A protein surface that mixes greasy side chains with charged ones poses a double problem: a binder has to cover the nonpolar parts closely without stranding a charge or an exposed backbone group. The site here, on the bacterial large ribosomal subunit protein uL23, was such a surface, and the binder was an antibody Fv. Both the structures and the binding outcomes below were computed, not measured.

Target sequence: MEAHDIIIRPIITEKTMDGNTQKKYTFEVAKEATKIDVKRAVEAAFGVKVSKVNTLHVRGRLRRQGRYQGYTRSWKKAVVTLTEESRTIEFFESMV

Starting Fv: VH: QVQLQQSGPELEKPGASVKISCKASGYTYTFNVFNWVKQSHGKSLEWIGLIIDYNDKTSYNQKFRGKATLTVDKSSSTAYMDLLSLTSEDSAVYFCARTNYPNPTFDYWGSGTPVTVSS VL: DIELTQSPAIMSASPGEKVTMTCSASSSVKYIHWYQQKSGTSPKRWIYDTSKLASGVPGRFSGSGSGNSYSLTISSVEAEDDATYYCQQFSNAIWTFGSGTKVEIK

The two are predicted to dock like this:
């Protein structure tokens, strides 16, 4: 399973990037990806060293369209923590 | 084989606006960060700004705020730059390029779009 | 904003000569990247992270430096090295290019 199949997108918001002073980055990842899959993919895609991966399930948002009401798709979030010696992903830190 | 395919040359009158495009194709990242760079004839490169295709976030060189507006269509992998209120100083070749990680450099460049503003 | 000053603006060299060009930053930076541009073409990434060669770049090229002062060296120039070389840095969400050094091979 290739890195591009595992890492779907970075999540760059003021809230998620506050963790970057602690070398943490947030991504949407494939639902079937394990923590080990995510670690390998992030290290390969961004040239960093990962110490920890935390994953969680995110329920889709409630959406109203006329009389219809339903949830958008659910997805998997991964919070990736880099080692102390790793370089940061400087670009993401600058985009808040 | 990543390619950034830019729209063709533009000839415009002072005061007009122009919109140029840059389409990413081939093997790409799961998302792209498009950059635009100006090169006037015989002069150095100037970074204009960037746009992120999955969330439309932008960053601009202050010099180009009010001059350039960046947009992107993720479904077609195409970035756009609008240049407003053209003057002869806007005559240049405009390149698009993409950012790579974690070392934020431009690993792929388009061939450039010449824009000529006649007097 | 950080300014990058390249020197010299233009230089001439004969094949086999060693050439060195400099890139000076107005404030300390972590990395300098270099791009090669031949007349009528797009720039190409040449050296990144100060000293790492991009794929396909001949081993005669090297980059060095730290803080405010960086250089690109060609140990023995060849005719194909006739180009303009630009340095670049990234800080505070802004990319900056140097003014370029044009190398003319006699």

Numbering runs sequentially along each chain rather than by an antibody scheme. H: and L: mark the binder's heavy and light chains, and unprefixed residues belong to the target. The site comprised helical residues including Phe46, Phe91, Phe92 and Met95, a strand from Ile8 to Pro10, and loop residues such as Arg87. Each variant was compared with the parent sequence, meaning the best design up to then.

The first edit was H:Y101H, at a CDR-H3 tyrosine that lay against Phe46, Phe91 and Phe92. It came out ahead in the prediction and became the parent sequence. The histidine kept Phe46 and Phe91 but exchanged Phe92 for Ile89. Elsewhere, H:Phe31 reached Phe46 and H:Pro104 met Glu90, although H:Tyr54 and L:Tyr31 lost hydrogen bonds. The smaller ring may have let its neighbours settle differently.

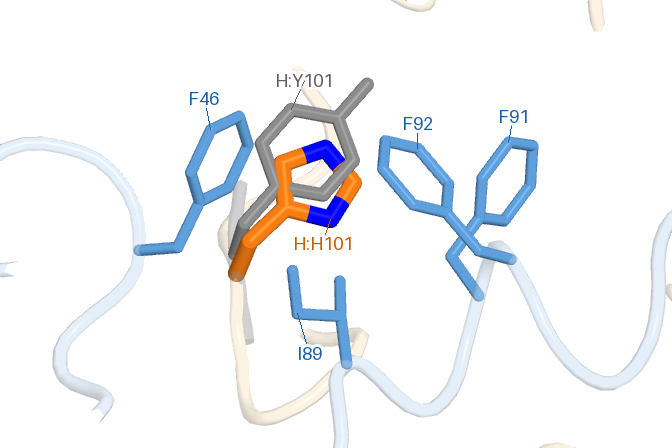
H:Y101H beside Phe46, Ile89, Phe91 and Phe92, with the old side chain gray, the new one orange and target residues blue. Here and below, any dashes link polar atoms that lie close in one sampled model; the text counts only contacts that most of the models share.

H:P104N replaced the CDR-H3 proline that now rested on Glu90. Predicted binding was much weaker. The asparagine only grazed Phe91, H:His101 lost Ile89 and Phe91, and H:Pro102 left Arg87. Proline restricts the backbone, and this histidine-bearing loop perhaps depended on that restraint.

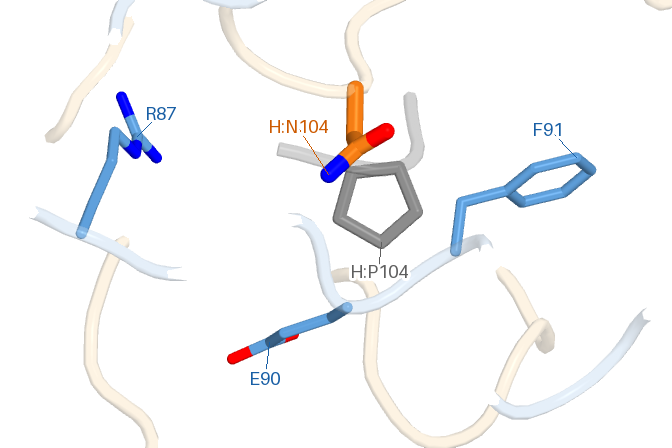
H:P104N with Arg87, Glu90 and Phe91.

Next came H:V33T/T99L/H101Y. H:Val33 in CDR-H1 touched Phe91, H:Thr99 in CDR-H3 barely reached it, and H:His101 contacted Phe46, Ile89 and Phe91. The combination was predicted to be tolerated, with no clear change, and was not kept. Threonine and leucine both met Phe91, and tyrosine recovered Phe92. H:Tyr54 regained its hydrogen bond to the Pro10 backbone, while H:Pro102 lost Arg87 and a backbone hydrogen bond with Glu90, so gains and losses may have cancelled.

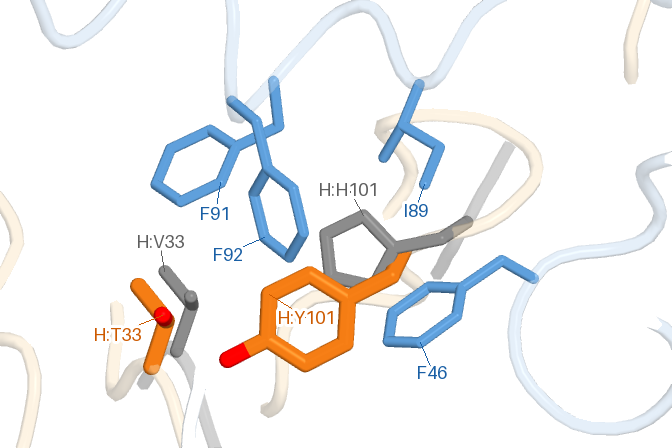
H:H101Y and H:V33T with Phe46, Ile89, Phe91 and Phe92.

H:V33L/N103E with L:A93Y altered the valine on Phe91 and two marginal residues, H:Asn103 near Arg87 and L:Ala93 near Ser94. The result was a large predicted loss, and the model found no reliable binding arrangement. Crowding by leucine or tyrosine was plausible, but no single edit could be blamed.

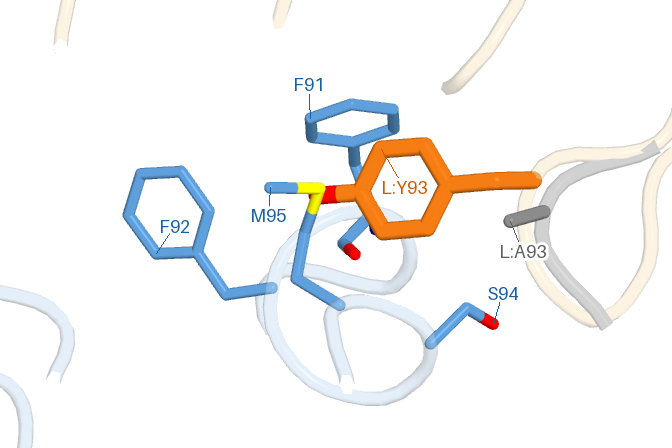
L:A93Y, overlaid on the parent's pose, with Phe91, Phe92, Ser94 and Met95.

H:T99L was then tried alone, at the threonine just within reach of Phe91. It was expected to reduce affinity sharply. Leucine did contact Phe91, but H:His101 lost Ile89, a small change that hardly explained the drop. Since the same leucine had been tolerated alongside H:Thr33 and H:Tyr101, its effect apparently depended on its neighbours.

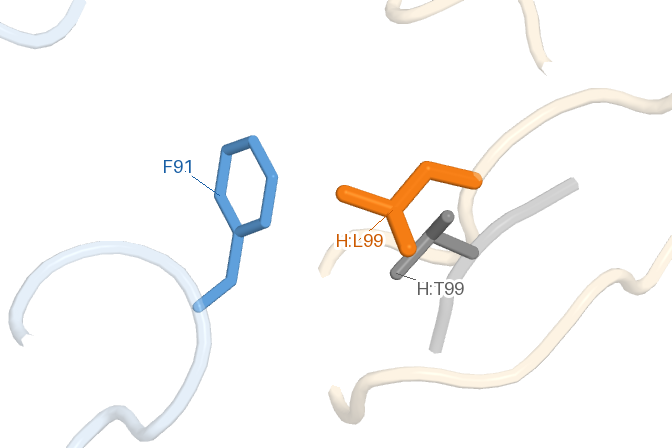
H:T99L next to Phe91.

In H:Y29F/P102F/P104A, the original tyrosine skimmed His4, H:Pro102 touched Gly47 and Arg87 and shared a backbone hydrogen bond with Glu90, and H:Pro104 lay on Glu90. This variant came out far behind in the prediction, with no dependable placement. Removing both prolines could have loosened CDR-H3, and phenylalanine demanded more room.

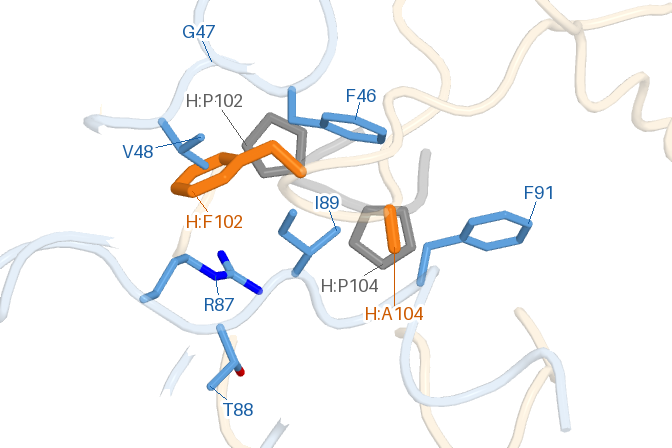
H:P102F and H:P104A with Phe46, Gly47, Arg87, Ile89 and Phe91.

Another variant joined H:Y54F/P104D to L:Y31E, changing residues that rested on Pro10, Glu90 and Arg87, respectively. It was predicted to be severely damaging, and the docking became uncertain. A glutamate near Arg87 might sound attractive, but the variant also put an aspartate near Glu90 and added acid to a region already served by L:Asp49. These effects could not be separated.

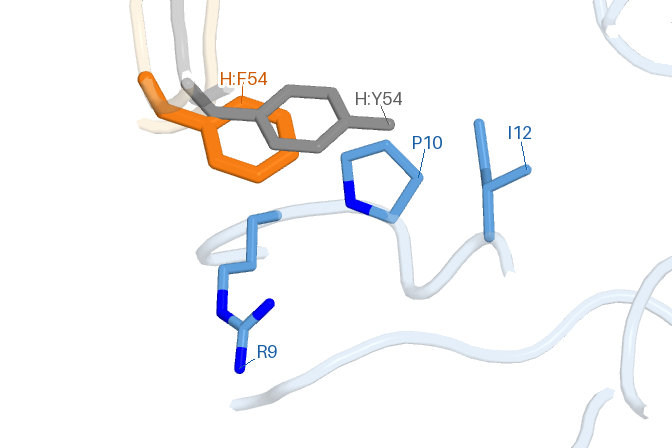
H:Y54F, superimposed on the parent's pose, with Arg9, Pro10 and Ile12.

H:P102F by itself changed the proline lying against Gly47 and Arg87. Predicted binding fell steeply, and no trustworthy complex emerged. This edit was thus enough to disrupt the modelled interface, probably because a large ring did not fit where the compact proline had sat.

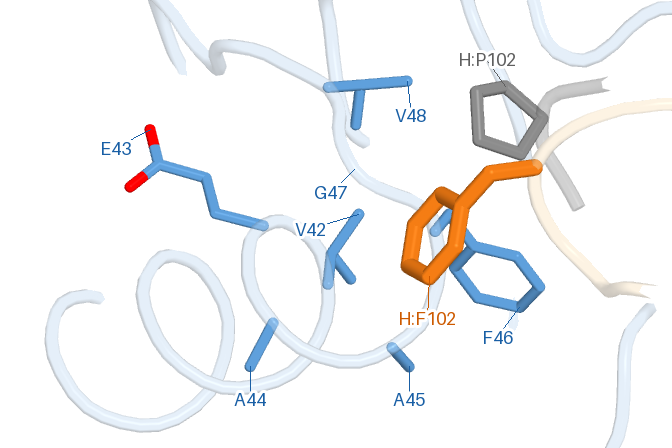
H:P102F, placed on the parent's pose, beside the stretch from Val42 to Val48.

H:D53Q/H101Y/P104N combined a CDR-H2 aspartate that had no persistent target contact, the histidine on Phe46, Ile89 and Phe91, and the proline on Glu90. It gave a large predicted gain and became the parent sequence. Tyrosine again spanned Phe46, Phe91 and Phe92, while glutamine stayed off the target and asparagine only brushed Glu90 and Phe91. H:Thr30 hydrogen-bonded to the Ile8 backbone, H:Phe31 gained Ile7 but lost Phe92, and H:Pro102 moved toward Ala45, giving up its bond with Glu90.

H:P104N had been damaging in the earlier prediction, so the loop may have accommodated it differently with tyrosine present. Removing the charge at H:53 could also have mattered, but that edit was never isolated.

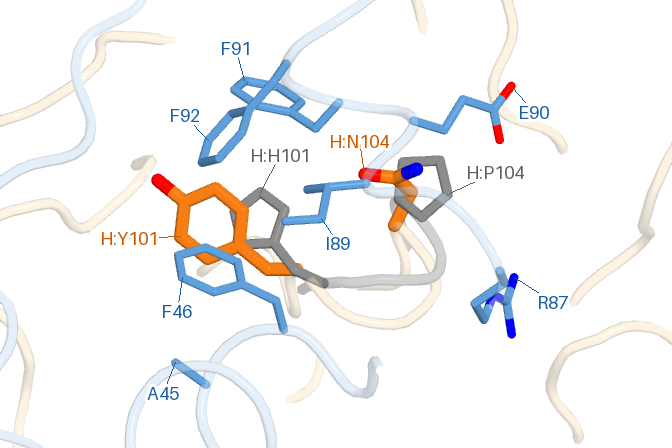
H:H101Y and H:P104N with Phe46, Arg87, Glu90, Phe91 and Phe92.

H:I52P/T99L was paired with L:Y31D. The CDR-H2 isoleucine covered Phe91 and Met95, the threonine now had no lasting contact, and the tyrosine only grazed Arg87. Affinity was expected to drop substantially, and the model could not settle on a pose. As with the earlier glutamate, an acid at L:31 accompanied a predicted loss, though again not alone.

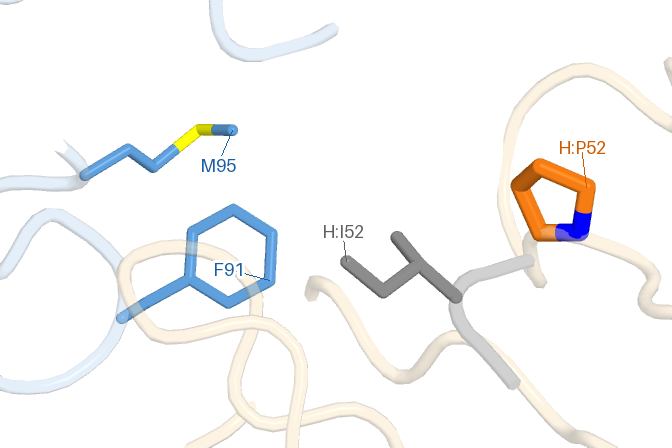
H:I52P with Phe91 and Met95.

H:Y29F/P102F/N104A revisited earlier positions in the new background. H:Tyr29 touched His4 and Ala45, H:Pro102 lay along Ala45, Phe46 and Gly47 with a backbone hydrogen bond to Arg87, and H:Asn104 skirted Glu90 and Phe91. The variant finished well behind in the prediction, and the pose shifted. H:Phe102 reached in among Tyr25, Phe27, Val42, Phe46, Val48 and Leu82, H:Phe29 added Ile7 and Phe46, and alanine barely met Arg87. However, H:Tyr101 left Phe91 and H:Tyr27 left His4. The new hydrophobic contacts seemed to come at the price of the established fit.

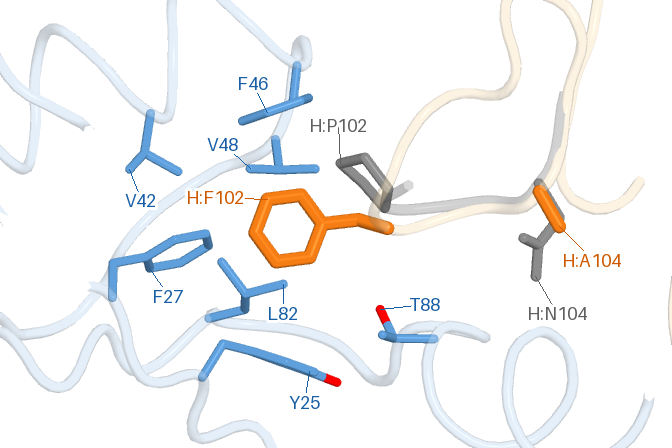
H:P102F and H:N104A, with the old binder laid onto the new pose, near Tyr25, Phe27, Val42, Phe46, Val48 and Leu82.

L:W95H exchanged a CDR-L3 tryptophan that leaned on Phe91. Predicted binding was essentially unchanged, and the parent sequence stayed. Histidine made no steady target contact, suggesting that this side of Phe91 contributed little.

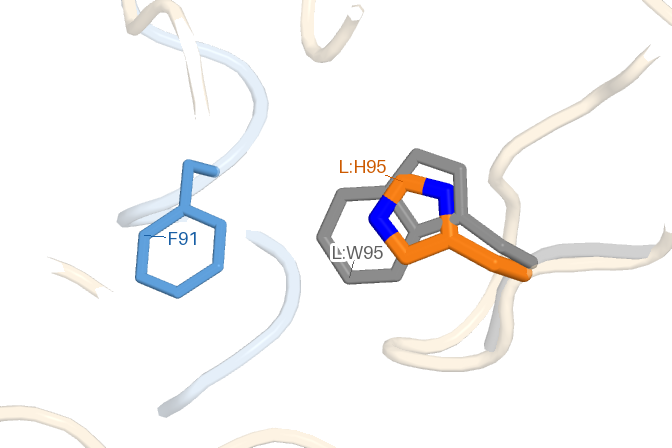
L:W95H beside Phe91.

H:V33T/I52P/T99L changed the valine on Phe91, the isoleucine on Phe91 and Met95, and the threonine that sat clear of the target. The trio was predicted to be advantageous and became the parent sequence. H:Thr33 and H:Leu99 both contacted Phe91. Proline withdrew from the target, while H:Leu50 and H:Ser59 took up Met95.

The likely benefit was a collective repacking around these two target residues. H:I52P/T99L had also been in the variant carrying L:Y31D, so either that aspartate or the absence of H:Thr33 could account for the contrast. Notably, H:Leu99 had avoided a predicted loss only in the company of H:Thr33 and H:Tyr101.

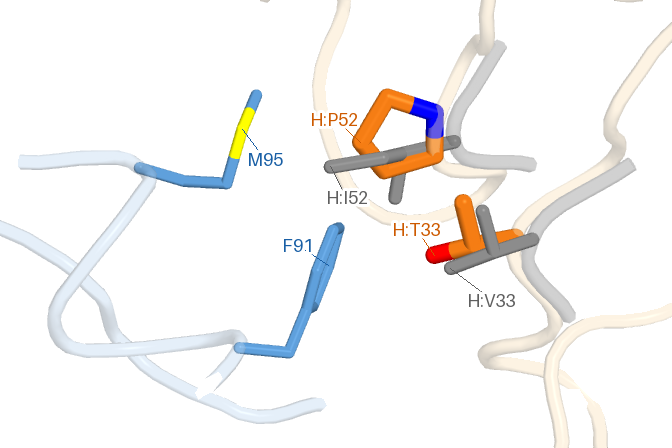
H:V33T and H:I52P with Phe91 and Met95.

L:F90D replaced the CDR-L3 phenylalanine lying against Glu90. The prediction showed a heavy loss and no credible pose. Aspartate removed a broad packing surface and brought a negative charge close to another, either of which could have been responsible.

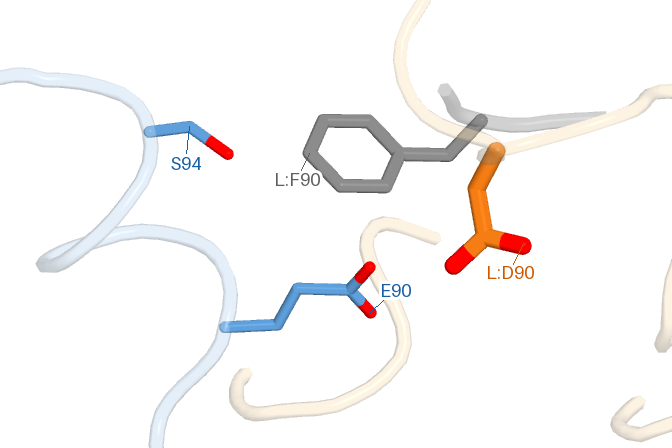
L:F90D, overlaid on the parent's pose, with Glu90 and Ser94.

H:F31Y/T33F with L:F90N involved the CDR-H1 ring on Ile7, Pro10 and Phe46, the threonine on Phe91, and the phenylalanine on Glu90. Binding was predicted to be far weaker, with the arrangement unresolved. A hydroxyl in a nonpolar spot, extra bulk at H:33 and loss of the light-chain ring were all possible causes.

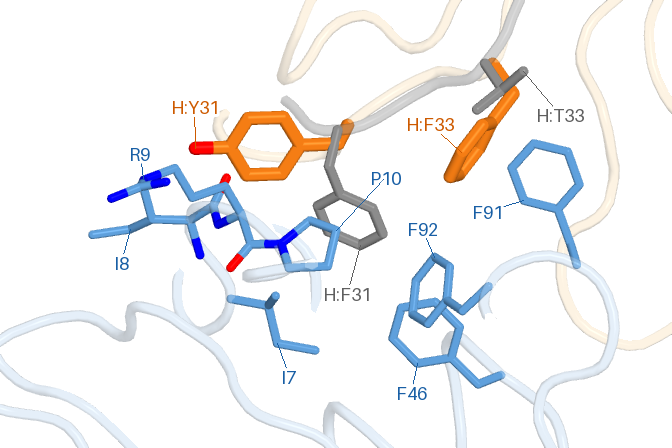
H:F31Y and H:T33F, set on the parent's pose, with Ile7, Pro10, Phe46, Phe91 and Phe92.

In H:T30I/T33V/D56G, H:Thr30 had hydrogen-bonded to the Ile8 backbone, H:Thr33 had touched Phe91, and H:Asp56 had made no regular contact. These edits were expected to reduce affinity greatly. Isoleucine offered Ile8 only nonpolar contact, valine kept Phe91, and glycine stayed clear. H:Phe31 lost Pro10 and H:Lys57 lost Met95, although H:Asn104 gained a hydrogen bond to Glu90. Losing the threonine's bond may have loosened CDR-H1, while glycine may have unsettled CDR-H2.

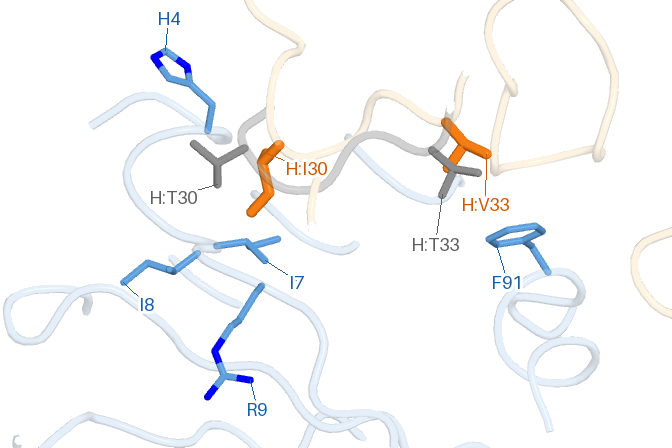
H:T30I and H:T33V with His4, Ile7, Ile8, Arg9 and Phe91.

L:Y31F removed the hydroxyl from the CDR-L1 tyrosine at the fringe of Arg87. It came out level in the prediction and was not adopted. Phenylalanine had no steady contact, and H:Lys57 lost its packing against Met95. The hydroxyl appeared dispensable in this background.

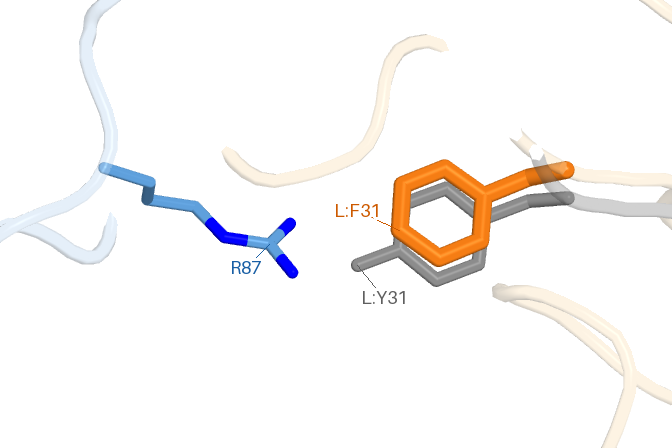
L:Y31F near Arg87.

H:Y101F with L:F90T/A93V changed the tyrosine on Phe46, Phe91 and Phe92, the ring on Glu90, and the alanine bordering Ser94 and Met95. This was predicted to be highly damaging, and no convincing complex formed. Every variant lacking L:Phe90 had behaved this way, so the result said little about the tyrosine hydroxyl itself.

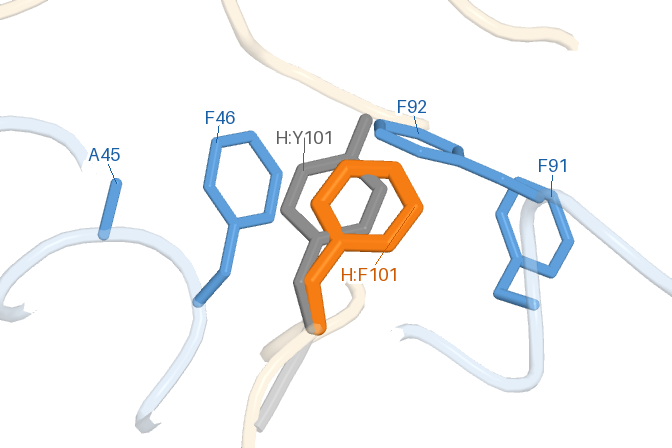
H:Y101F, superimposed on the parent's pose, with Ala45, Phe46, Phe91 and Phe92.

The best design overall carried H:V33T/I52P/D53Q/T99L/P104N, with H:Tyr101 restored and the light chain untouched. Its interface was modelled confidently, and its predicted binding was much stronger than that of the starting Fv.

Final Fv: VH: QVQLQQSGPELEKPGASVKISCKASGYTYTFNTFNWVKQSHGKSLEWIGLIPQYNDKTSYNQKFRGKATLTVDKSSSTAYMDLLSLTSEDSAVYFCARLNYPNNTFDYWGSGTPVTVSS VL: DIELTQSPAIMSASPGEKVTMTCSASSSVKYIHWYQQKSGTSPKRWIYDTSKLASGVPGRFSGSGSGNSYSLTISSVEAEDDATYYCQQFSNAIWTFGSGTKVEIK

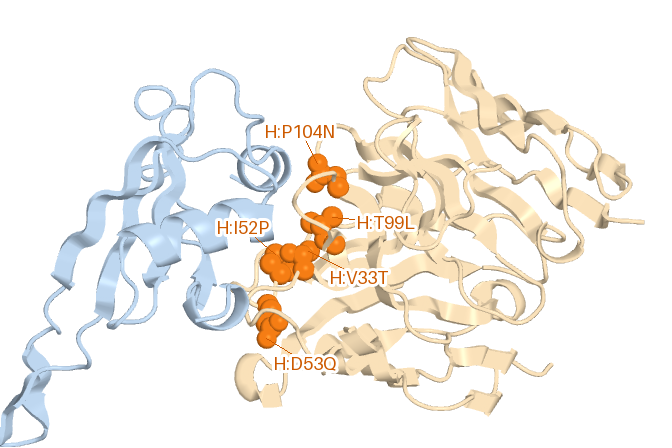
The final complex, with the target pale blue, the binder pale orange and side chains differing from the start as orange spheres.

The predictions favored a binder built around the target's Phe46, Phe91 and Phe92. That meant an aromatic at H:101, tyrosine in the best design, a compact proline at H:102, and a small H:Thr33 paired with H:Leu99 against Phe91. H:Phe31 and H:Tyr54 covered the Pro10 side, H:Thr30 supplied a hydrogen bond to the Ile8 backbone, and H:Leu50, H:Lys57 and H:Ser59 met Met95. On the light chain, the favored design kept L:Phe90 against Glu90 and the salt bridge from L:Asp49 to Arg87, though the latter was never tested. L:Trp95 and the L:Tyr31 hydroxyl appeared less important.

The clearest things to avoid were phenylalanine at H:102 and aspartate at L:90, each predicted to be damaging alone. Larger residues at H:33, acids at L:31 and loss of the H:Thr30 hydroxyl were suspect, but appeared only in combinations. H:Leu99 and H:Asn104 were favored only with the right neighbours, so they are best carried over as part of their sets.